The target is an outer membrane efflux protein from Pseudomonadota.

Target sequence: MPDAELQVAQNVWINYQGLKVSAENLRISLEIVESAQEAFDASESRYQKGVAAILEVITTQTALANAQQQRIQALAGWQNARIQLAASVGSLDLSTLH

Starting antibody Fv, numbered sequentially along each chain: VH: EVQLQQSGVELVRAGSSVKMSCKASGYSFTKYAMNWVKQRPGQGLEWIGYNYPSKNEYAYNEKFKGKTTLTVDKSSSTAYMQLRSLTSEDSAVYFCARLSPYEDEYYFLYWGQGTTLTVSS VL: DIQMTQIPSSLSASLGDRVSISCRASQDINFGLNWYQQKPDGTIKLLIYFEEIGQSGVPSRFSGSGSGTDYSLTISNLEQEDIATYFCQQGKNNLATFGGGTKLEIK

Co-folded model of the target and the binder:
Amino acid sequence: MPDAELQVAQNVWINYQGLKVSAENLRISLEIVESAQEAFDASESRYQKGVAAILEVITTQTALANAQQQRIQALAGWQNARIQLAASVGSLDLSTLH
Amino acid sequence: EVQLQQSGVELVRAGSSVKMSCKASGYSFTKYAMNWVKQRPGQGLEWIGYNYPSKNEYAYNEKFKGKTTLTVDKSSSTAYMQLRSLTSEDSAVYFCARLSPYEDEYYFLYWGQGTTLTVSS
Amino acid sequence: DIQMTQIPSSLSASLGDRVSISCRASQDINFGLNWYQQKPDGTIKLLIYFEEIGQSGVPSRFSGSGSGTDYSLTISNLEQEDIATYFCQQGKNNLATFGGGTKLEIK
Repeated sequence: MPDAELQVAQNVWINYQGLKVSAENLRISLEIVESAQEAFDASESRYQKGVAAILEVITTQTALANAQQQRIQALAGWQNARIQLAASVGSLDLSTLH
Repeated sequence: EVQLQQSGVELVRAGSSVKMSCKASGYSFTKYAMNWVKQRPGQGLEWIGYNYPSKNEYAYNEKFKGKTTLTVDKSSSTAYMQLRSLTSEDSAVYFCARLSPYEDEYYFLYWGQGTTLTVSS
Repeated sequence: DIQMTQIPSSLSASLGDRVSISCRASQDINFGLNWYQQKPDGTIKLLIYFEEIGQSGVPSRFSGSGSGTDYSLTISNLEQEDIATYFCQQGKNNLATFGGGTKLEIK
């Protein structure tokens, strides 16, 4: 019965889809961090010039920290998705050897 | 919009020095490493080094130590590369390039247009 | 230091073709392989970072793959604008090393 081979093939396909999603999340996370960094830099400049309140700096600093955390998670998720796909491909290769 | 505007074409004599510039705009200049890359005619790309203004850090490819000095002017958001004791081997296009915002991610997001240096004998 | 070997050095293909460019590192550089495009006018832009992540604005016909020491860039459905020289680059450490480049021509 080829149930084990079918399950391995399903896992490869699932992991491939997971990799595609994680890659897109990683790309987007870079854009979010760059945007949050520029917002923080701008608020810091306005504060030093006396035209913004410290709350603006703290708010943008918090948004930057959140973006950086999201980036860390996206990177880890993408790295794991690559490992999972590689492992599932190795299992498929072994299951198809005769 | 991030832009890296490099100085114009340089024609200089062998044995002399040259200093070329890379003016940055559209981002906080001191918070990113500025890198320099050499491309001789018909050849690949060689990394020269970087200057990271806010960290007061720099590094050089061993091949270019003694040949190059990388500096910055924070007030004008301009990076400089000086090449000394010029020879025909230094005739090339030189690019500045900015890294990603992450310290451990070494890919160049933005590039200058290049400065062509021709060293005459 | 990490050495990067890129093949072929030049490549000629027709519009609509699918081509692949190979890049090999002297040691494992997982999560550190990037690809750049240099147009004929000399301008350079990032195409792909982390082996497979397409930079914003890069057409989906550009795809990257590989791990460990062996990597490739695949360009499907070649268009006239794809005439360029392509470089791989290791970003495993701050001593960036580039491959020798692949000049792509459309015949």

All structures and binding outcomes here are computational predictions, and none has been measured.

Round 1 combines heavy-chain S28N with light-chain F50V+S56R. Ser28 hydrogen-bonds to target Asp41, Phe50 rests against target Leu26, Leu75 and Trp78, and Ser56 grazes target Arg27 and Glu31. Predicted target engagement falls far below that of the starting design, which remains the running best. No reliable complex emerges. Valine may be too small for the hydrophobic patch, though the other mutations could contribute.

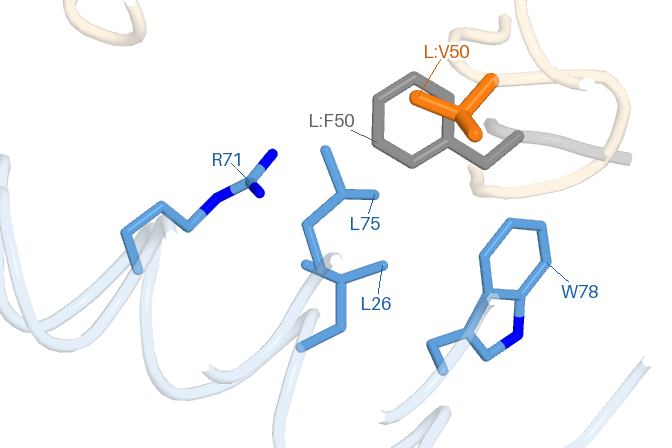
Light-chain F50V beside target Leu26, Leu75 and Trp78, with the old side chain gray, the new one orange and target residues blue. Throughout, dashed lines are the polar contacts of just the one model drawn; some don't hold up in repeat predictions, and the text doesn't count them.

Round 2 tests heavy-chain Y102L+Y107I. Tyr102 lies against target Val33 and Arg71, and Tyr107 against target Leu30. In short, binding is predicted to be about the same, and the running best stays. Leu102 meets target Leu30 and Arg71, while Ile107 finds no lasting partner. Losses elsewhere, including the salt bridge from heavy-chain Glu105 to target Arg71, seem to cost little overall.

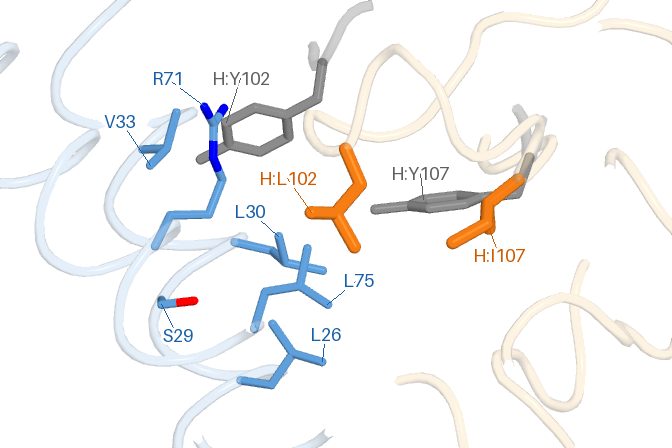
Heavy-chain Y102L+Y107I near target Leu30, Val33 and Arg71.

Round 3 joins heavy-chain G26R to light-chain E51Y+S56K. Glu51 forms a salt bridge with target Arg82, whereas Gly26 and Ser56 only brush the target. Predicted affinity stands below that of the running best. The binding mode is uncertain, but losing the charge pair is a plausible cause.

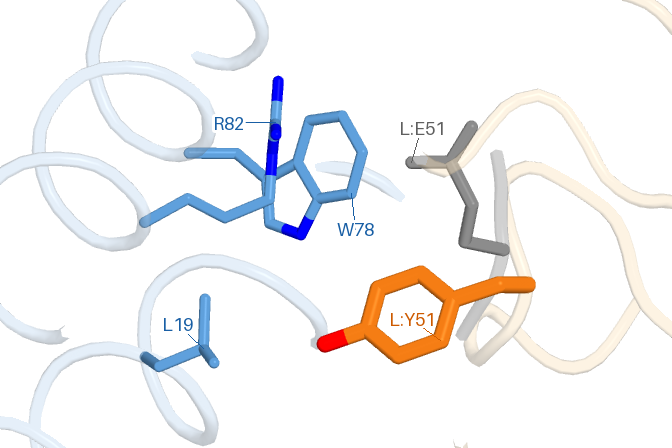
Light-chain E51Y near target Leu19, Trp78 and Arg82.

Round 4 pairs heavy-chain E105K with light-chain E52Y. Glu105 bridges to target Arg71, and Glu52 both packs against and hydrogen-bonds to target Trp78. Modelled association is strongly disfavored relative to the running best, with no dependable pose. Lysine may repel the arginine, and tyrosine may fit poorly beside the tryptophan.

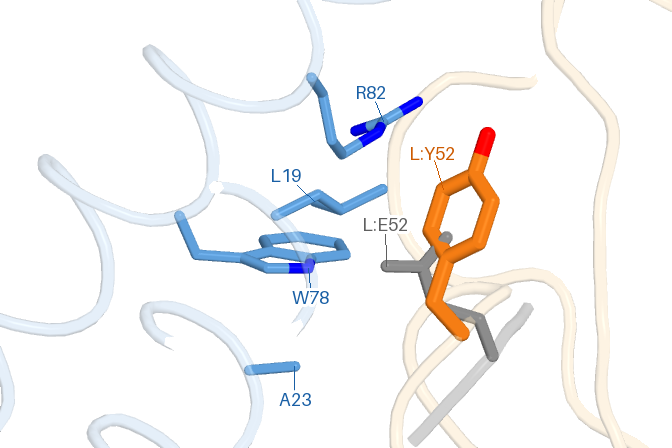
Light-chain E52Y beside target Trp78 and Arg82.

Round 5 makes light-chain G32Y alone, at a glycine with no persistent target contact. The predicted effect is sharply reduced engagement, and the antibody cannot be placed with confidence. Since glycine has no side chain, there may simply be no room here for a ring.

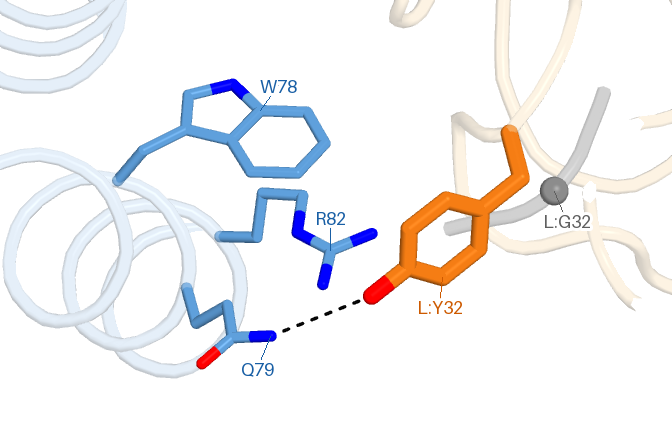
Light-chain G32Y near target Trp78, Gln79 and Arg82.

Round 6 combines heavy-chain Y107F with light-chain E52Y, replacing residues that touch target Leu30 and Trp78, respectively. The short version is that much worse binding is expected. Again no convincing complex forms. Sharing E52Y with round 4 casts suspicion on that mutation, although neither round isolates it.

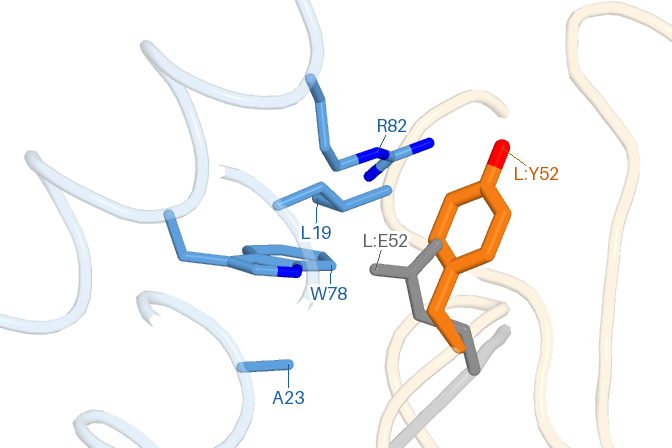
Light-chain E52Y among target Leu19, Ala23, Trp78 and Arg82.

Round 7 pairs heavy-chain Y102L with light-chain G54S. Tyr102 contacts target Val33 and Arg71, and Gly54 skims target Arg27. Predicted affinity stands above that of the running best, so both mutations are carried forward. Leu102 and Ser54 keep their predecessors' partners, so the contacts do not explain the gain.

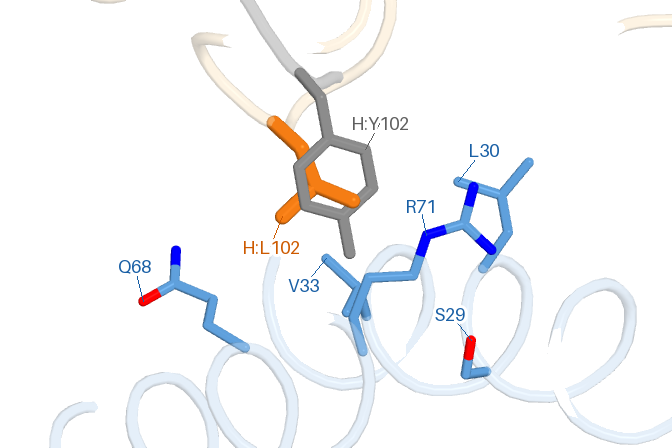
Heavy-chain Y102L beside target Val33, Gln68 and Arg71.

Round 8 tests heavy-chain E105S with light-chain F31Y+E52T. Glu105 pairs with target Arg71, Phe31 lies across target Trp78, Gln79 and Arg82, and Glu52 bonds to target Trp78. Computed association is heavily disfavored relative to the running best. No trustworthy pose results, perhaps because two acidic groups are removed near the target's arginines.

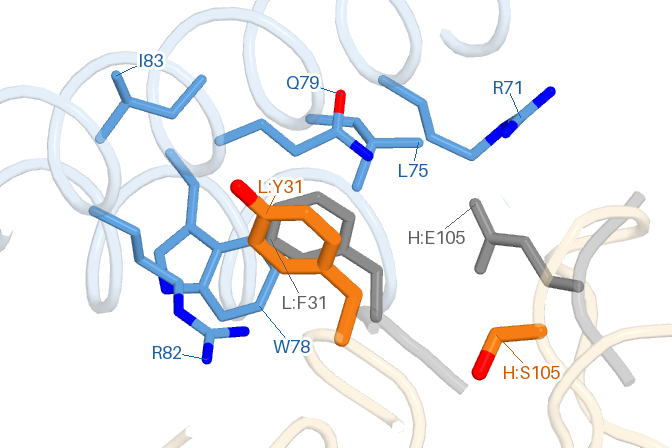
Light-chain F31Y and heavy-chain E105S near target Arg71, Trp78 and Arg82.

Round 9 makes heavy-chain L109S, where leucine lightly touches target Leu30 and Glu34. Predicted engagement is reduced relative to the running best. Ser109 holds no stable contact. Despite gains at target Gln37 and Asp41, heavy-chain Pro101 loses its packing against target Val33 and Glu34, and heavy-chain Tyr110 its hydrogen bond to that glutamate. The leucine probably braces its loop.

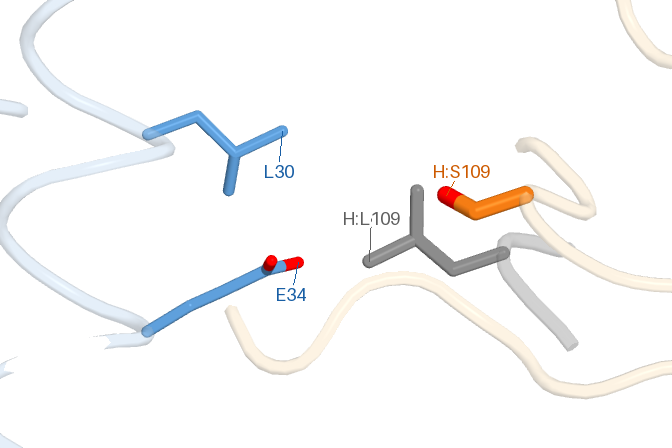
Heavy-chain L109S near target Leu30 and Glu34.

Round 10 introduces heavy-chain L102W and light-chain Y49W+E52W. Leu102 touches target Val33 and Arg71, Tyr49 target Leu30, and Glu52 target Trp78. In brief, far worse binding is predicted. The complex cannot be modelled reliably, and three tryptophans may overcrowd the interface.

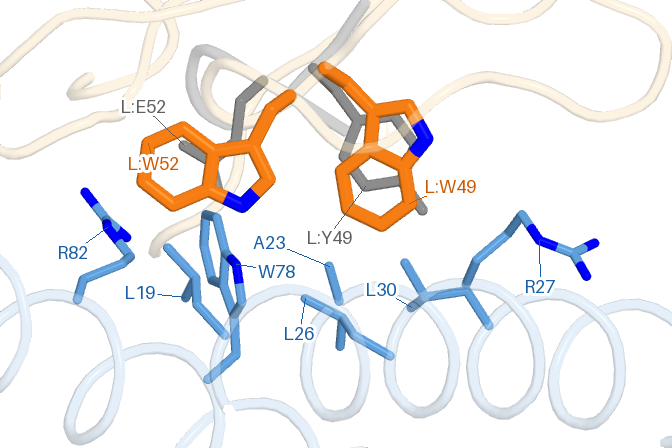
Light-chain Y49W+E52W near target Leu30, Trp78 and Arg82.

Round 11 tests heavy-chain Y32R+L109P+Y110F. Tyr32 and Tyr110 hydrogen-bond to target Gln37 and Glu34, respectively, while Leu109 grazes target Leu30 and Glu34. Expected affinity stands below that of the running best. Arg32 gains a salt bridge to target Glu34, but Pro109 and Phe110 make no lasting contact. The new charge pair apparently cannot offset the losses.

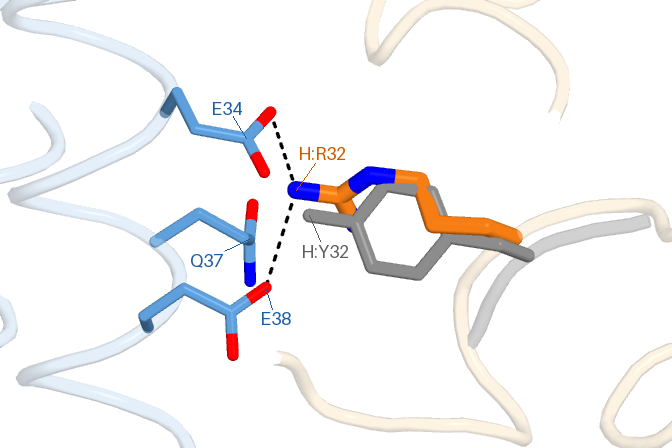
Heavy-chain Y32R near target Glu34, Gln37 and Glu38, with the old binder laid onto the new pose.

Round 12 combines heavy-chain S100T+P101A with light-chain Y49E. Ser100 brushes target Leu30, Pro101 covers target Leu30, Val33 and Glu34, and the framework residue Tyr49 leans on target Leu30. Modelled association is favored over the running best, and all three mutations are kept.

Thr100 now packs against target Leu30. Ala101 touches target Gln37 and makes a backbone hydrogen bond to target Glu34, plausibly through the amide hydrogen that proline lacks. Light-chain Glu49 and Glu52 gain salt bridges to target Arg71 and Arg82, respectively. These gains seem to outweigh losses that include the bridge from heavy-chain Lys31 to target Asp41, but no single mutation can take the credit.

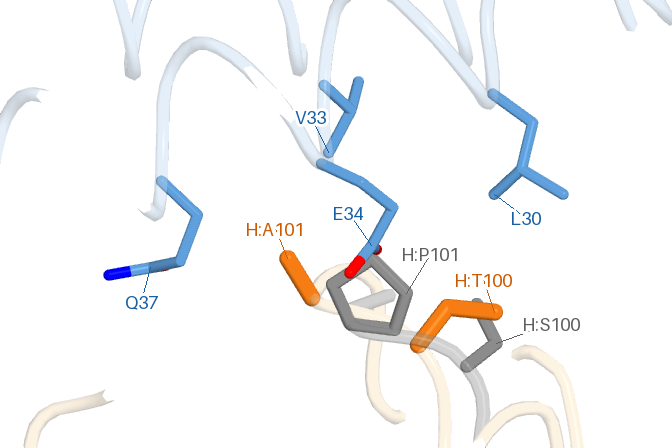
Heavy-chain S100T+P101A beside target Leu30, Val33, Glu34 and Gln37.

Round 13 makes heavy-chain L102D+L109F. Leu102 now nestles against target Val33, Gln68 and Arg71, and Leu109 against target Leu30 and Glu34. Predicted engagement is greatly reduced relative to the running best. Asp102 disengages, Phe109 retains only target Leu30, and light-chain Glu52 loses its salt bridge. A short, charged aspartate probably cannot replace leucine's nonpolar packing, even near an arginine, though L109F may share the blame.

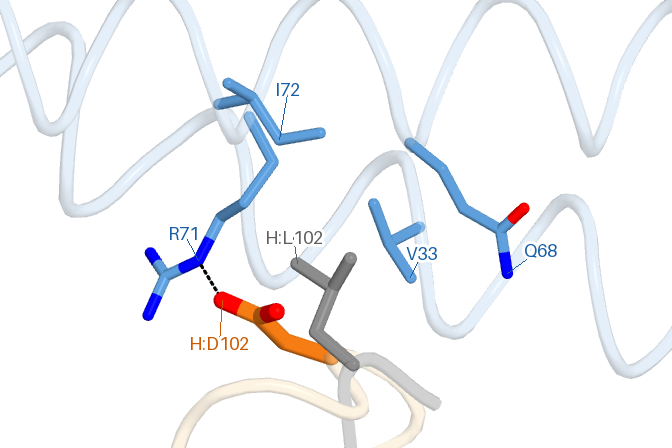
Heavy-chain L102D near target Val33, Gln68 and Arg71.

Round 14 tests heavy-chain Y32F alone. Tyr32 lies against target Gln37 and hydrogen-bonds to it. The short version is that better binding is predicted, making this the running best. Phe32 keeps the packing without the bond, while heavy-chain Ser28 gains packing and Lys31 a salt bridge, both with target Asp41. The hydroxyl appears dispensable, and removing it may let the loop settle more favorably.

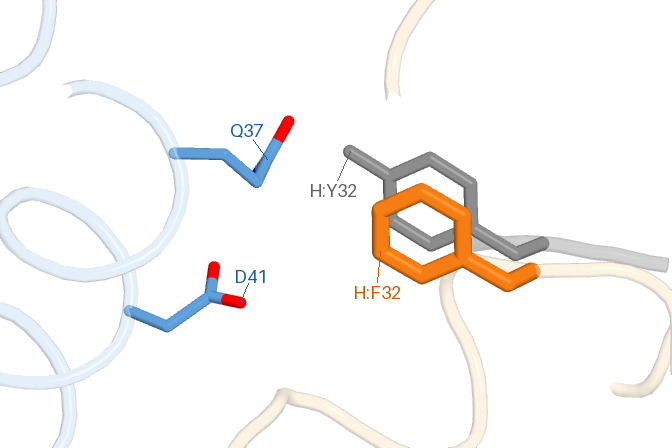
Heavy-chain Y32F beside target Gln37 and Asp41.

Round 15 makes light-chain Q55A, where glutamine just reaches target Leu30. Predicted affinity stands roughly level with that of the running best, and the mutation is not kept. Ala55 makes no consistent contact, suggesting that the glutamine adds little.

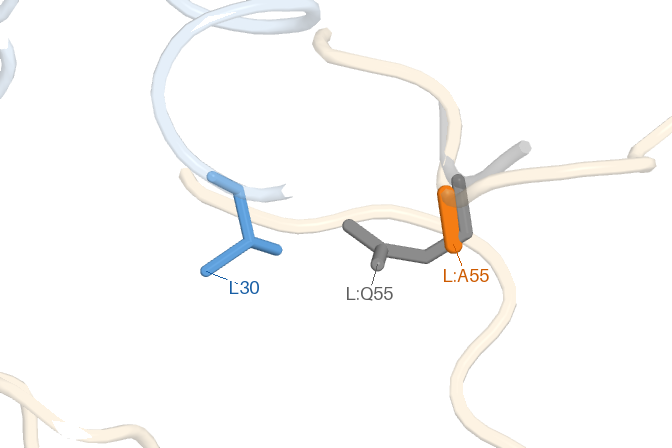
Light-chain Q55A near target Leu30.

Round 16 pairs heavy-chain R98P with light-chain S54N. Arg98 forms a salt bridge with target Glu34, and Ser54 skims target Arg27. Computed association is strongly disfavored relative to the running best, and no credible pose appears. Proline removes the charge and may distort the base of the loop, although S54N cannot be cleared.

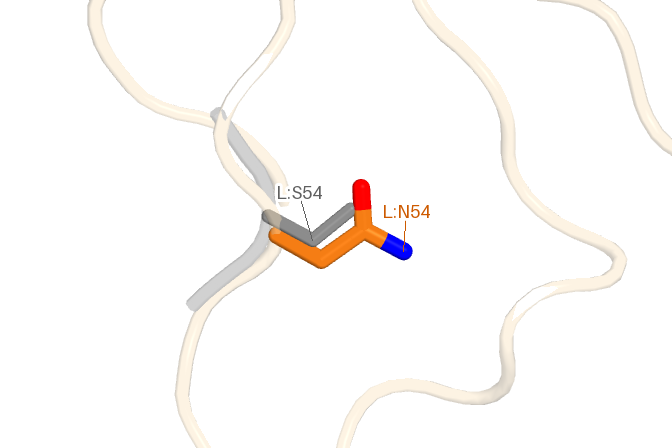
Light-chain S54N laid onto the earlier design's pose, with no target residue close enough to draw.

The overall best comes from round 14, carrying heavy-chain Y32F+S100T+P101A+Y102L and light-chain Y49E+G54S. Its interface is modelled with confidence, and it is predicted to bind far better than the starting design.

Final sequence: VH: EVQLQQSGVELVRAGSSVKMSCKASGYSFTKFAMNWVKQRPGQGLEWIGYNYPSKNEYAYNEKFKGKTTLTVDKSSSTAYMQLRSLTSEDSAVYFCARLTALEDEYYFLYWGQGTTLTVSS VL: DIQMTQIPSSLSASLGDRVSISCRASQDINFGLNWYQQKPDGTIKLLIEFEEISQSGVPSRFSGSGSGTDYSLTISNLEQEDIATYFCQQGKNNLATFGGGTKLEIK

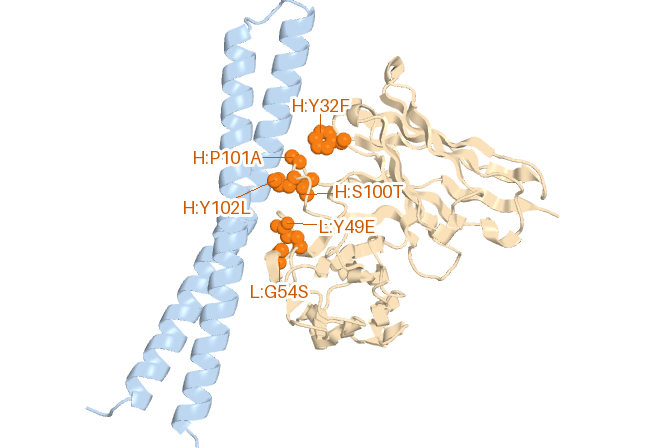
The final complex, with the target pale blue, the binder pale orange and the mutated side chains as orange spheres.

The predictions favor a binder that matches the charges on this target's helices. Basic heavy-chain Lys31 faces target Asp41 and Glu44, and heavy-chain Arg98 faces target Glu34. Acidic heavy-chain Glu105 and light-chain Glu49 meet target Arg71, while light-chain Glu51 and Glu52 meet target Arg82.

Between these charges, the models favor snug nonpolar packing: light-chain Phe31, Phe50 and Ile53 around target Trp78, heavy-chain Leu102 on target Val33, heavy-chain Thr100 and Leu109 on target Leu30, and heavy-chain Phe32 on target Gln37. Heavy-chain Tyr110 and the backbone of Ala101 add hydrogen bonds to target Glu34.

Single mutations argue against a large ring at light-chain position 32 and a small polar residue at heavy-chain position 109. Less certainly, because the mutations came in combination, the predictions also discourage breaking the charge pairs, shrinking light-chain Phe50, replacing light-chain Glu52, or putting an acid or tryptophan at heavy-chain position 102.